The antibody Fv in this run covered a strand of RsmD, a 16S rRNA methyltransferase from Bacteroidota, along with the short helix and acidic loop that follow it. Every structure and outcome here was computed rather than measured, with each effect inferred by comparing predicted complexes.

Target sequence: MRIIGGKFGRRRFNPPANNWPTRPTTDYAKEALYNILQNRIDFEETKMLDLFGGTGNHCYEFVSRGSTDVTYVDSFGKCIAFVRKTAKELDVENNLTVLKSDVFRFIKSADEQYDFIFADPPYHLKTLNQLPDLILDNGLLATDGILVIEHDQQNSFEEHKRFVDVRKYGGCIFSFFE

Starting Fv: VH: QVQLQQSGPGLVKPSGTLSLTCAVSGASISDDYWWSWVRQSPGRGLEWIGGIYGAESTIYSPSLKSRVTMSVDQPKNQFSLHLTSVTAADTAVYYCARRLKGDNYWGQGTLVTVSS VL: DIQLTQSPSSLSVSVGDRVTITCRASQAVYIYLAWYQQKPGKAPKLLLYAASNLQSGVPSRFSGSGSGTDFTLTISSLQPEDFATYYCQHPSLYSFFGGGTKVEIK

Structure prediction before any mutation:
């Protein structure tokens, strides 16, 4: 995986993820997403939550682009260890909080708001269609904040009350909520 | 039903290490809650020291993080506080707590006095 | 780093009085503010969470309001057992406490 922009742009990482329950976002999809985001958010002023963070693809990108308050959440211990190691190598441990938690339990117990929330659940997750409601009804998204959910064609959120946009890049779909 | 029982010495010498333990009954410390330490003194009021989430993730107060560690003993269902290089300013009542949308269970408190 | 400023620092009141205590945050915290009661020699007791949600077992004379930066705890008719010190808290990743408000008998 590759950091695209910011302070660490063009850096590459090879997580030992052969048998990990993680799915890499393609470079094309990631590049397209961040071309949209760089025109819509000020990374230096953005408090970010990375749900189902995997190998850290998005949390590193936000930190690289100047975000100083990024929270990563995943339940898989090997991903946690990799992300903590990578944060130390990049010297960004003060900007990135790494939590090992069940994501649904974290959402229900969270006591803060975030300006930007990214969620990349497993595509086969039975409760994926409920995820926007869970995040939004528990009050995690700050006023004028953006929620992005990555999914495939098995789900659609275009009828959701807070849905605002969708972008498709092959089998990878980003649905936007406000 | 959840109870937090504190133990540890109430007197610590300057430059020493303050060590306290919180034993949990009625819940598992591996459950996804914040298990925290808070102290209270006349000059500083209530001050959060740090927390452990799900027996795995630790966050410390920025003002104390150079001197504080927290640990978990999962078989005993206990978590502990260690504060090094103590001074008289660390004299306080120390509480452990469990957080769910607020700190809803508290230990009984332990007065720790730093004195020669 | 968030500062919570409580007002007043103390007040002298009589049984039956309506008591109002305020908490002001240095930054917006949405509704994530908790209130505690503490009596001498005891641990704090949670009264309210998320600004206005009453903790189980807390009498209905306690209520809370506010969002953003300005929050209020109200005791509608003070009872003898309500003489105590009251604290606000923002229970984020880093927890922050107010300085306290002592409610004393007049």
């Amino acid at each position: 995986m590759r950091i695209i922009g910011g302070k660490f742009g063009r850096r590459r990482f090879n997580p030992p993820a052969n048998n990990w329950p993680t799915r890499p976002t393609t470079d094309y999809a990631k590049e397209a997403l961040y071309n949209i985001l760089q025109n819509r958010i000020d990374f230096e002023e953005t408090k970010m939550l990375d749900l189902f963070g995997g190998t850290g693809n998005h949390c590193y990108e936000f930190v690289s682009r100047g975000s100083t308050d990024v929270t990563y959440v995943d339940s898989f211990g090997k991903c946690i260890a990799f992300v903590r190691k990578t944060a130390k190598e990049l010297d960004v441990e003060n900007n990135l909080t790494v939590l090992k938690s069940d994501v649904f339990r974290f959402i229900k117990s969270a006591d803060e708001q975030y300006d930007f929330i990214f969620a990349d659940p497993p595509y086969h997750l039975k409760t994926l269609n409920q995820l926007p409601d869970l995040i939004l009804d528990n009050g995690l998204l700050a006023t004028d904040g953006i929620l992005v959910i990555e999914h495939d064609q098995q789900n659609s959120f275009e009828e959701h009350k807070r849905f605002v946009d969708v972008r498709k890049y092959g089998g990878c779909i980003f649905s936007f909520f406000e | 039903q959840v109870q937090l029982q504190q133990s540890g010495p109430g007197l610590v010498k300057p430059s020493g290490t303050l060590s306290l333990t919180c034993a949990v009954s009625g819940a598992s410390i591996s459950d996804d809650y914040w298990w925290s330490w808070v102290r209270q003194s006349p000059g500083r009021g209530l001050e959060w020291i740090g927390g452990i989430y799900g027996a795995e993730s630790t966050i410390y107060s920025p003002s104390l993080k150079s001197r504080v560690t927290m640990s978990v003993d999962q078989p005993k269902n206990q978590f502990s506080l260690h504060l090094t290089s103590v001074t008289a300013a660390d004299t306080a009542v120390y509480y452990c707590a469990r957080r769910l949308k607020g700190d809803n269970y508290w230990g009984q408190g332990t007065l720790v006095t730093v004195s020669s | 780093d968030i500062q919570l400023t409580q007002s007043p620092s103390s007040l002298s009141v009589s049984v039956g009085d309506r008591v109002t205590i305020t908490c002001r945050a240095s930054q917006a915290v949405y509704i994530y503010l908790a209130w505690y009661q503490q009596k001498p020699g005891k641990a704090p007791k949670l009264l309210l969470y998320a600004a206005s949600n009453l903790q189980s077992g807390v009498p209905s004379r306690f209520s809370g309001s506010g969002s953003g930066t300005d929050f209020t705890l109200t005791i509608s008719s003070l009872q003898p057992e309500d003489f105590a010190t009251y604290y606000c808290q923002h229970p984020s990743l880093y927890s922050f406490f107010g300085g306290g408000t002592k409610v004393e008998i007049k």

Numbering runs sequentially along each chain, not by an antibody scheme. At the start, the heavy chain lay over the target's T97 to S101 strand and the helix carrying R105, K108 and S109. The light chain covered the target loop from D111 to Q113. Each mutant was built on the current lead and compared with it.

## Heavy-chain D32S

Heavy-chain D32S was predicted to impair binding. The aspartate, in CDR-H1, had packed against target R105 and formed a salt bridge with it. Serine is shorter and uncharged, so losing that pairing is a plausible cause, although the mutant could not be placed reliably enough to check.

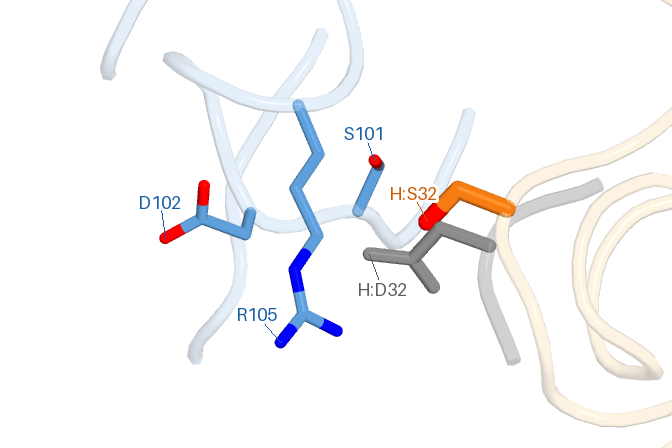
Heavy-chain D32S near target S101, D102 and R105, with the old side chain gray, the new one orange and target residues blue. Dashes in these pictures mark polar contacts in a single prediction; only those that persist from model to model count as bonds in the text.

## Heavy-chain D32W

The predicted effect of heavy-chain D32W was weaker binding. Tryptophan can stack against arginine, but no dependable pose emerged to show it doing so with target R105. With both a small and a large neutral replacement faring worse, I would infer that the negative charge mattered in the starting design.

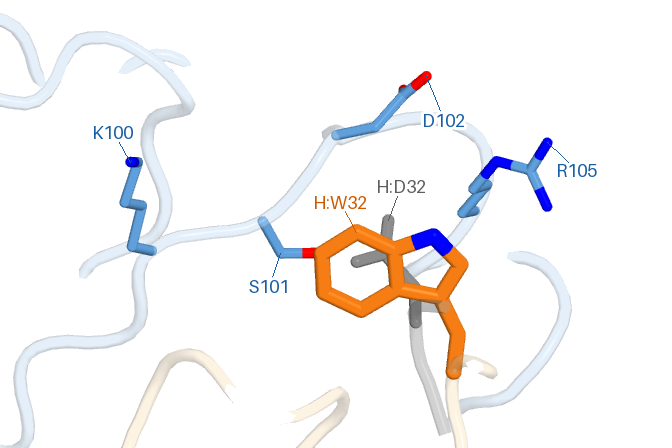
Heavy-chain D32W beside target K100, S101, D102 and R105.

## Heavy-chain Y33I + light-chain Y32K + L93I

Compared with the current lead, heavy-chain Y33I + light-chain Y32K + L93I produced looser predicted binding. Heavy-chain Y33 had no stable target contact. Light-chain Y32, in CDR-L1, had rested on target D111 and E112 and hydrogen-bonded to the N138 backbone, while light-chain L93 bonded to target E112 through its own backbone.

Lysine might seem a natural partner for an acidic loop, but it gives up the ring's broad packing surface. With three substitutions and an uncertain pose, that explanation remained a guess.

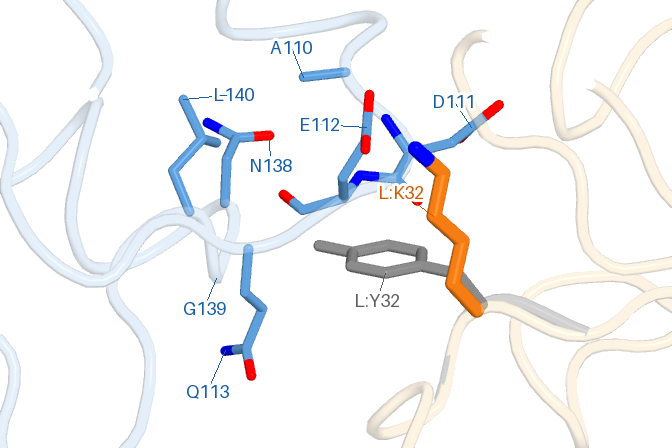
Light-chain Y32K, overlaid on the earlier design's pose, near target D111, E112 and N138.

## Heavy-chain Y33R

Relative to the current lead, heavy-chain Y33R was predicted to bind worse. The tyrosine had no consistent contact to lose and the mutant's placement was unresolved, so contacts did not explain this. Since the isoleucine-containing mutant also fell behind, the ring may have helped shape CDR-H1.

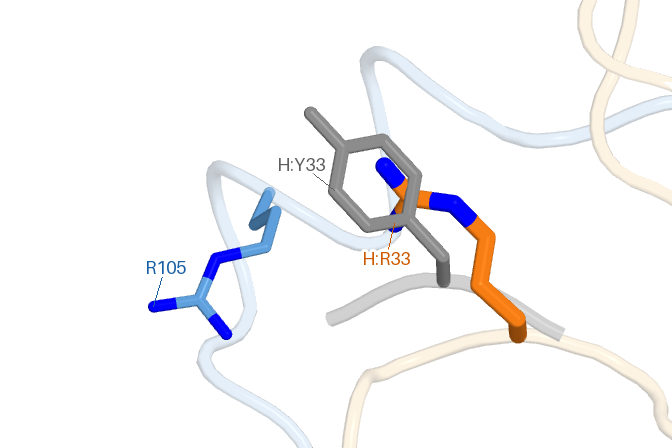
Heavy-chain Y33R and target R105.

## Heavy-chain Y53E + S57E

In the prediction, heavy-chain Y53E + S57E underperformed the current lead. Both positions are in CDR-H2. Heavy-chain Y53 had packed on and hydrogen-bonded to target S101. Heavy-chain S57 had sat against target L99, with hydrogen bonds to R84 and the K100 backbone.

The model could not settle on a pose. Despite the basic target residues nearby, glutamates flanking heavy-chain E56 may have crowded too much charge against a partly hydrophobic strand.

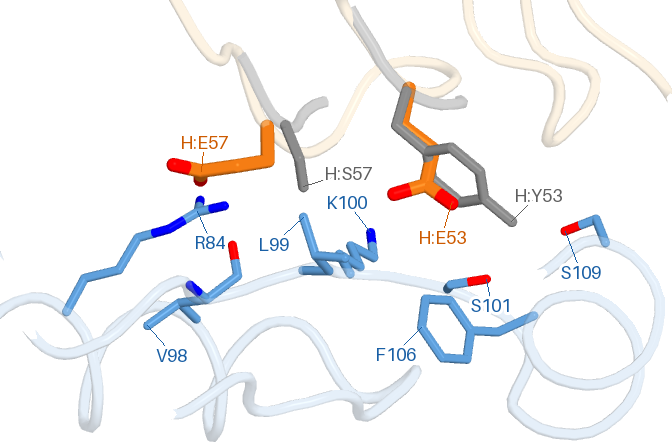
Heavy-chain Y53E + S57E, superimposed on the earlier design's pose, with target R84, L99, K100 and S101.

## Heavy-chain I59S

With heavy-chain I59S in place, the binder was expected to underperform the current lead. This CDR-H2 isoleucine had leaned on target T97. Serine offers much less nonpolar surface and presumably gave up that packing, though no trustworthy pose confirmed it.

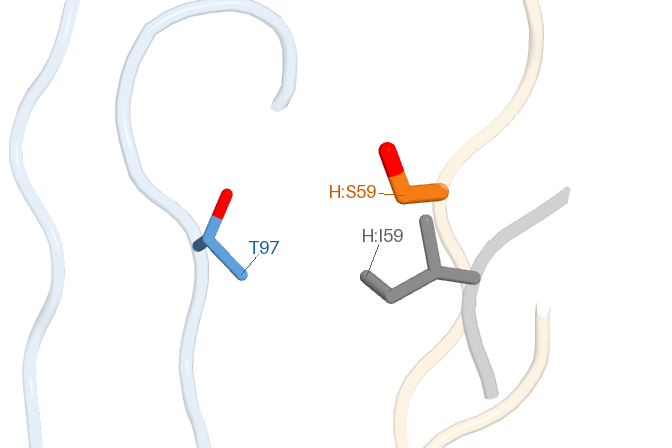
Heavy-chain I59S next to target T97.

## Light-chain Y32W + S92G

Light-chain Y32W + S92G was predicted to improve binding greatly. The tryptophan still packed on target D111 and E112, but lacked the tyrosine's hydrogen bond to the N138 backbone. In CDR-L3, the serine had pressed against target E112, whereas glycine only grazed D111 and E112.

Those contacts alone did not explain the gain. Perhaps the larger ring covered the loop better while glycine made room, but the two effects could not be separated. This mutant became the current lead.

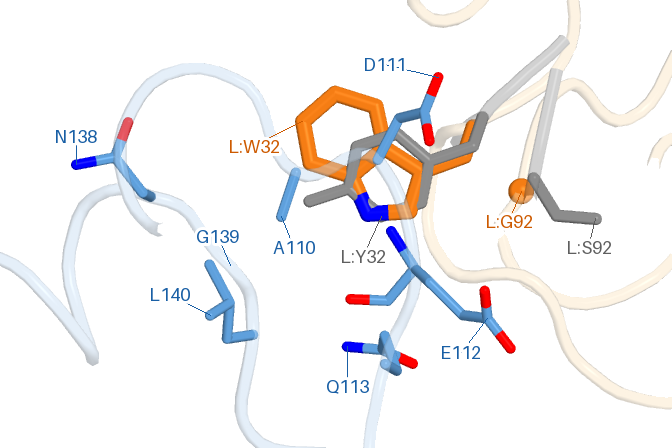
Light-chain Y32W + S92G around target D111, E112 and N138.

## Heavy-chain K101A + light-chain G92V

The computed effect of heavy-chain K101A + light-chain G92V was much weaker binding. In the current lead, the CDR-H3 lysine had hydrogen-bonded to the backbone of target A110, which alanine's side chain cannot do. Valine added a branched group where glycine had skimmed target D111 and E112. Either could have been responsible, and the mutant had no reliable pose.

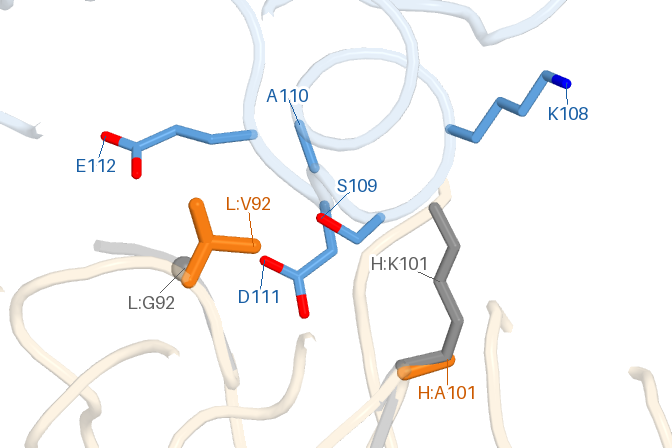
Heavy-chain K101A + light-chain G92V, placed on the earlier design's pose, near target A110, D111 and E112.

## Light-chain Y30L + Y94A

Light-chain Y30L + Y94A produced predicted binding roughly equivalent to the current lead's. The CDR-L1 leucine kept the tyrosine's packing on target Q113 and G139 and added a backbone hydrogen bond to Q113. The CDR-L3 alanine lost only glancing contact with target T97 and E112.

Elsewhere, light-chain A28 gained a backbone hydrogen bond to target Q113, light-chain W32 bonded to the target G139 backbone, and light-chain H90 met target E112. These brought no net advantage, so the current lead stayed, though neither tyrosine appeared essential.

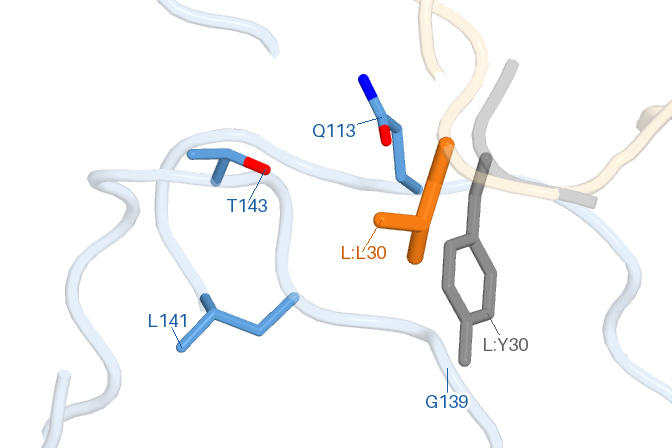
Light-chain Y30L beside target Q113 and G139.

## Light-chain W32P + G92L

Relative to the current lead, light-chain W32P + G92L was expected to bind far worse. Proline removed the ring lying on target D111 and E112 and would constrain the CDR-L1 backbone, while leucine put bulk beside the same target residues. The pose was uncertain. Both mutants that enlarged light-chain G92 fared badly, suggesting limited room, but each carried another substitution.

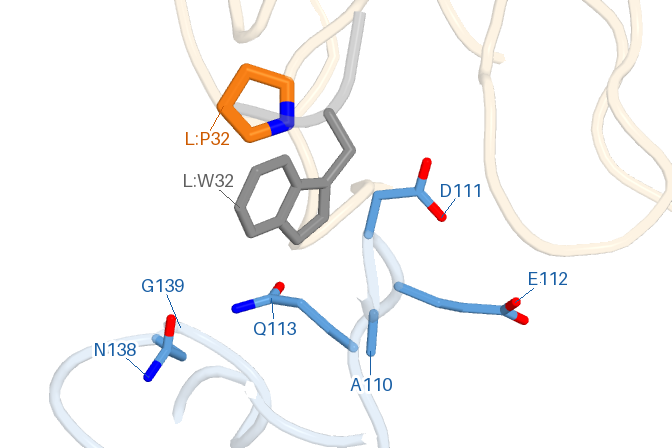
Light-chain W32P, mapped onto the earlier design's pose, near target D111, E112 and G139.

## Heavy-chain I59H + light-chain W32Y

Modelled binding of heavy-chain I59H + light-chain W32Y fell short of the current lead. The isoleucine had packed on target T97 and L99, whereas histidine only brushed T97. The tyrosine kept the packing on target D111 and E112 and restored the hydrogen bond to the N138 backbone.

Heavy-chain D32 gained a hydrogen bond to target S101 and heavy-chain Y53 reached target L99, but light-chain Y30 lost target G139. Packing may have counted for more than the added hydrogen bonds, which would fit the result for heavy-chain I59S.

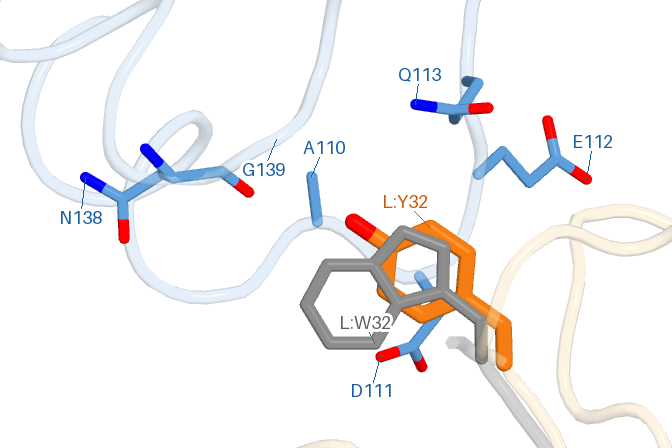
Light-chain W32Y with target D111, E112 and N138.

## Light-chain V29I + W32Y + P91R

With light-chain V29I + W32Y + P91R in place, the binder was predicted to trail the current lead. The isoleucine lost the valine's faint contact with target Q113. The CDR-L3 proline had packed on target D111, while arginine hardly reached it, despite the opposite charge.

The tyrosine again packed on target D111 and E112 and bonded to the N138 backbone. Both mutants restoring it fell behind, which pointed toward tryptophan without isolating it.

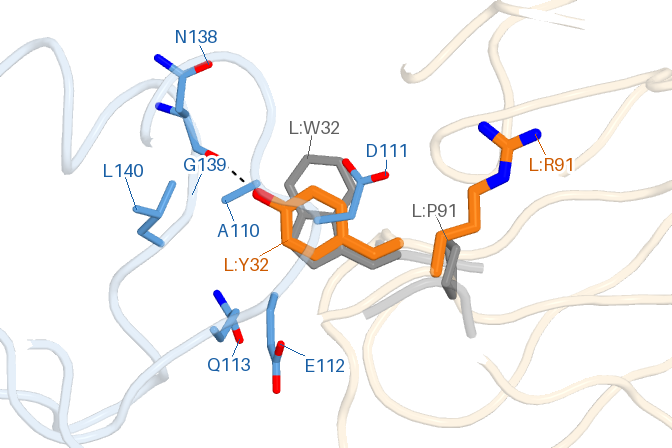
Light-chain W32Y + P91R near target D111, E112 and N138.

## Heavy-chain Y53W

Heavy-chain Y53W was predicted to improve binding. In the current lead, the tyrosine had only packed on target S101. Tryptophan kept that contact, hydrogen-bonded to S101 and extended to target S109. Its larger ring, which also carries a hydrogen-bond donor, seemed well suited to spanning strand and helix. This lone substitution was carried forward.

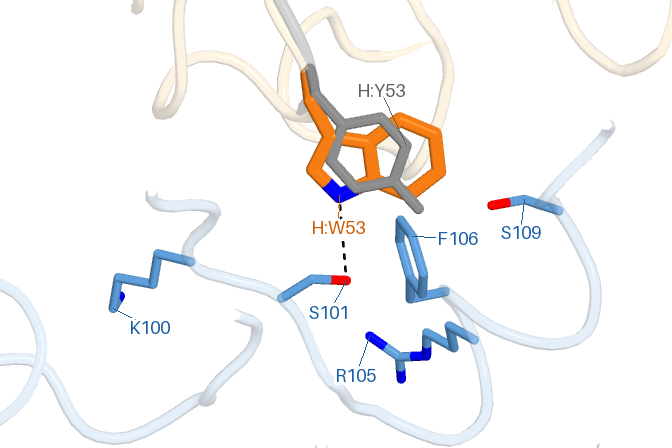
Heavy-chain Y53W among target K100, S101 and S109.

## Heavy-chain E56D + light-chain Y94R

The predicted effect of heavy-chain E56D + light-chain Y94R was stronger binding. The CDR-H2 aspartate preserved the glutamate's salt bridge to target R84 and its packing on K100. The tyrosine had lightly touched target T97 and E112, and arginine instead grazed D69 and E112. Heavy-chain W53 lost its contact with target S109.

Positive charge near two acidic residues may have helped, but the contacts offered no firm explanation. The pair joined the current lead.

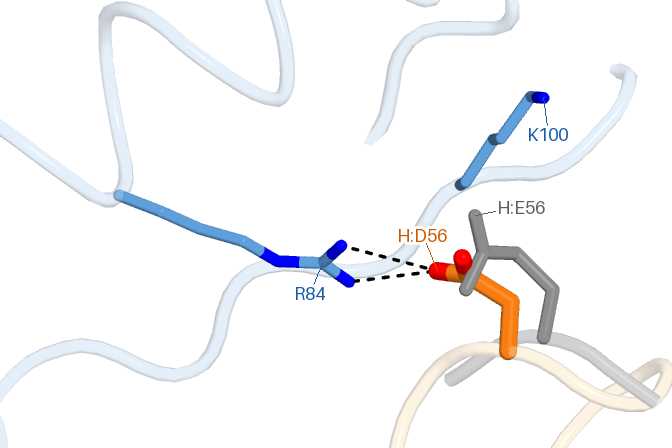
Heavy-chain E56D with target R84 and K100.

## Heavy-chain S57T + N104S + light-chain S95P

Heavy-chain S57T + N104S + light-chain S95P produced tighter predicted binding than the current lead. Threonine retained the serine's packing on target L99 and its hydrogen bonds to R84 and the V98 backbone, but dropped the one to the K100 backbone. The other two positions, in CDR-H3 and CDR-L3, made no lasting contact before or after.

Heavy-chain W53 traded its hydrogen bond to target S101 for one to the K100 backbone and gained packing on L99. Heavy-chain K101 picked up target D111, while heavy-chain D56 lost target K100 and heavy-chain I59 lost target T97. Stiffer or reshaped loops might explain this resettling, with no single substitution earning the credit. All three were kept.

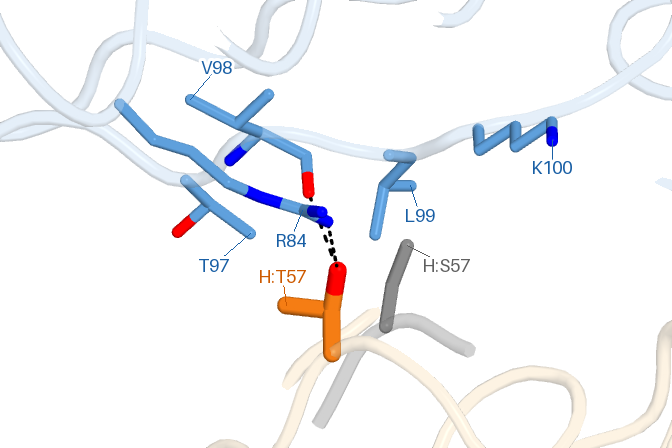
Heavy-chain S57T near target R84, V98, L99 and K100.

## The resulting design

That mutant was the overall best, predicted to bind far better than the start, with a confidently modelled interface. It carried heavy-chain Y53W + E56D + S57T + N104S and light-chain Y32W + S92G + Y94R + S95P.

Final Fv: VH: QVQLQQSGPGLVKPSGTLSLTCAVSGASISDDYWWSWVRQSPGRGLEWIGGIWGADTTIYSPSLKSRVTMSVDQPKNQFSLHLTSVTAADTAVYYCARRLKGDSYWGQGTLVTVSS VL: DIQLTQSPSSLSVSVGDRVTITCRASQAVYIWLAWYQQKPGKAPKLLLYAASNLQSGVPSRFSGSGSGTDFTLTISSLQPEDFATYYCQHPGLRPFFGGGTKVEIK

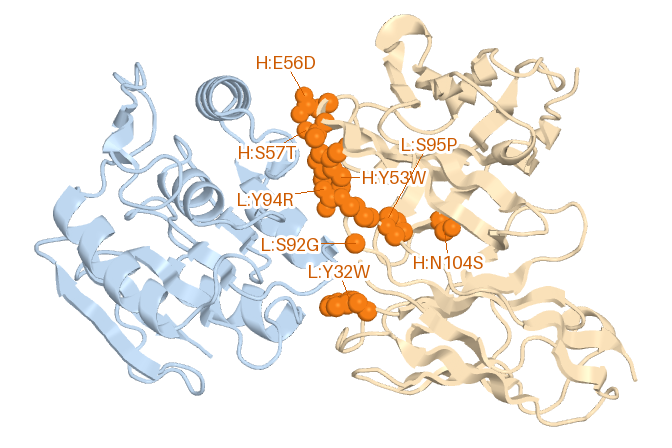
The whole final complex, with the target pale blue, the binder pale orange and side chains that differ from the start as orange spheres.

## What the predictions favored

Along the target strand, the predictions favored aromatic packing on L99 and S101, supplied by heavy-chain W34 and W53. Target R84 was met by an acid at heavy-chain 56 and a small hydroxyl side chain at 57. Target S109 took nonpolar packing from heavy-chain L100, while heavy-chain K101 bonded to the target K108 and A110 backbones.

At the target's D111 and E112 loop, they favored a broad ring at light-chain 32, with proline at 91 and glycine at 92, plus a hydrophobic side chain at light-chain 30 over target Q113. Positive charge suited particular spots: in the final model, heavy-chain R99 paired with target D111, and light-chain R94 with target D69.

Changes to avoid, mostly judged from combined substitutions, were bulk at light-chain 92, basic residues at light-chain 32 or 91, loss of heavy-chain K101, and glutamates at heavy-chain 53 and 57. The predictions also favored keeping heavy-chain D32, Y33 and I59, even though none was among the final model's steady contacts.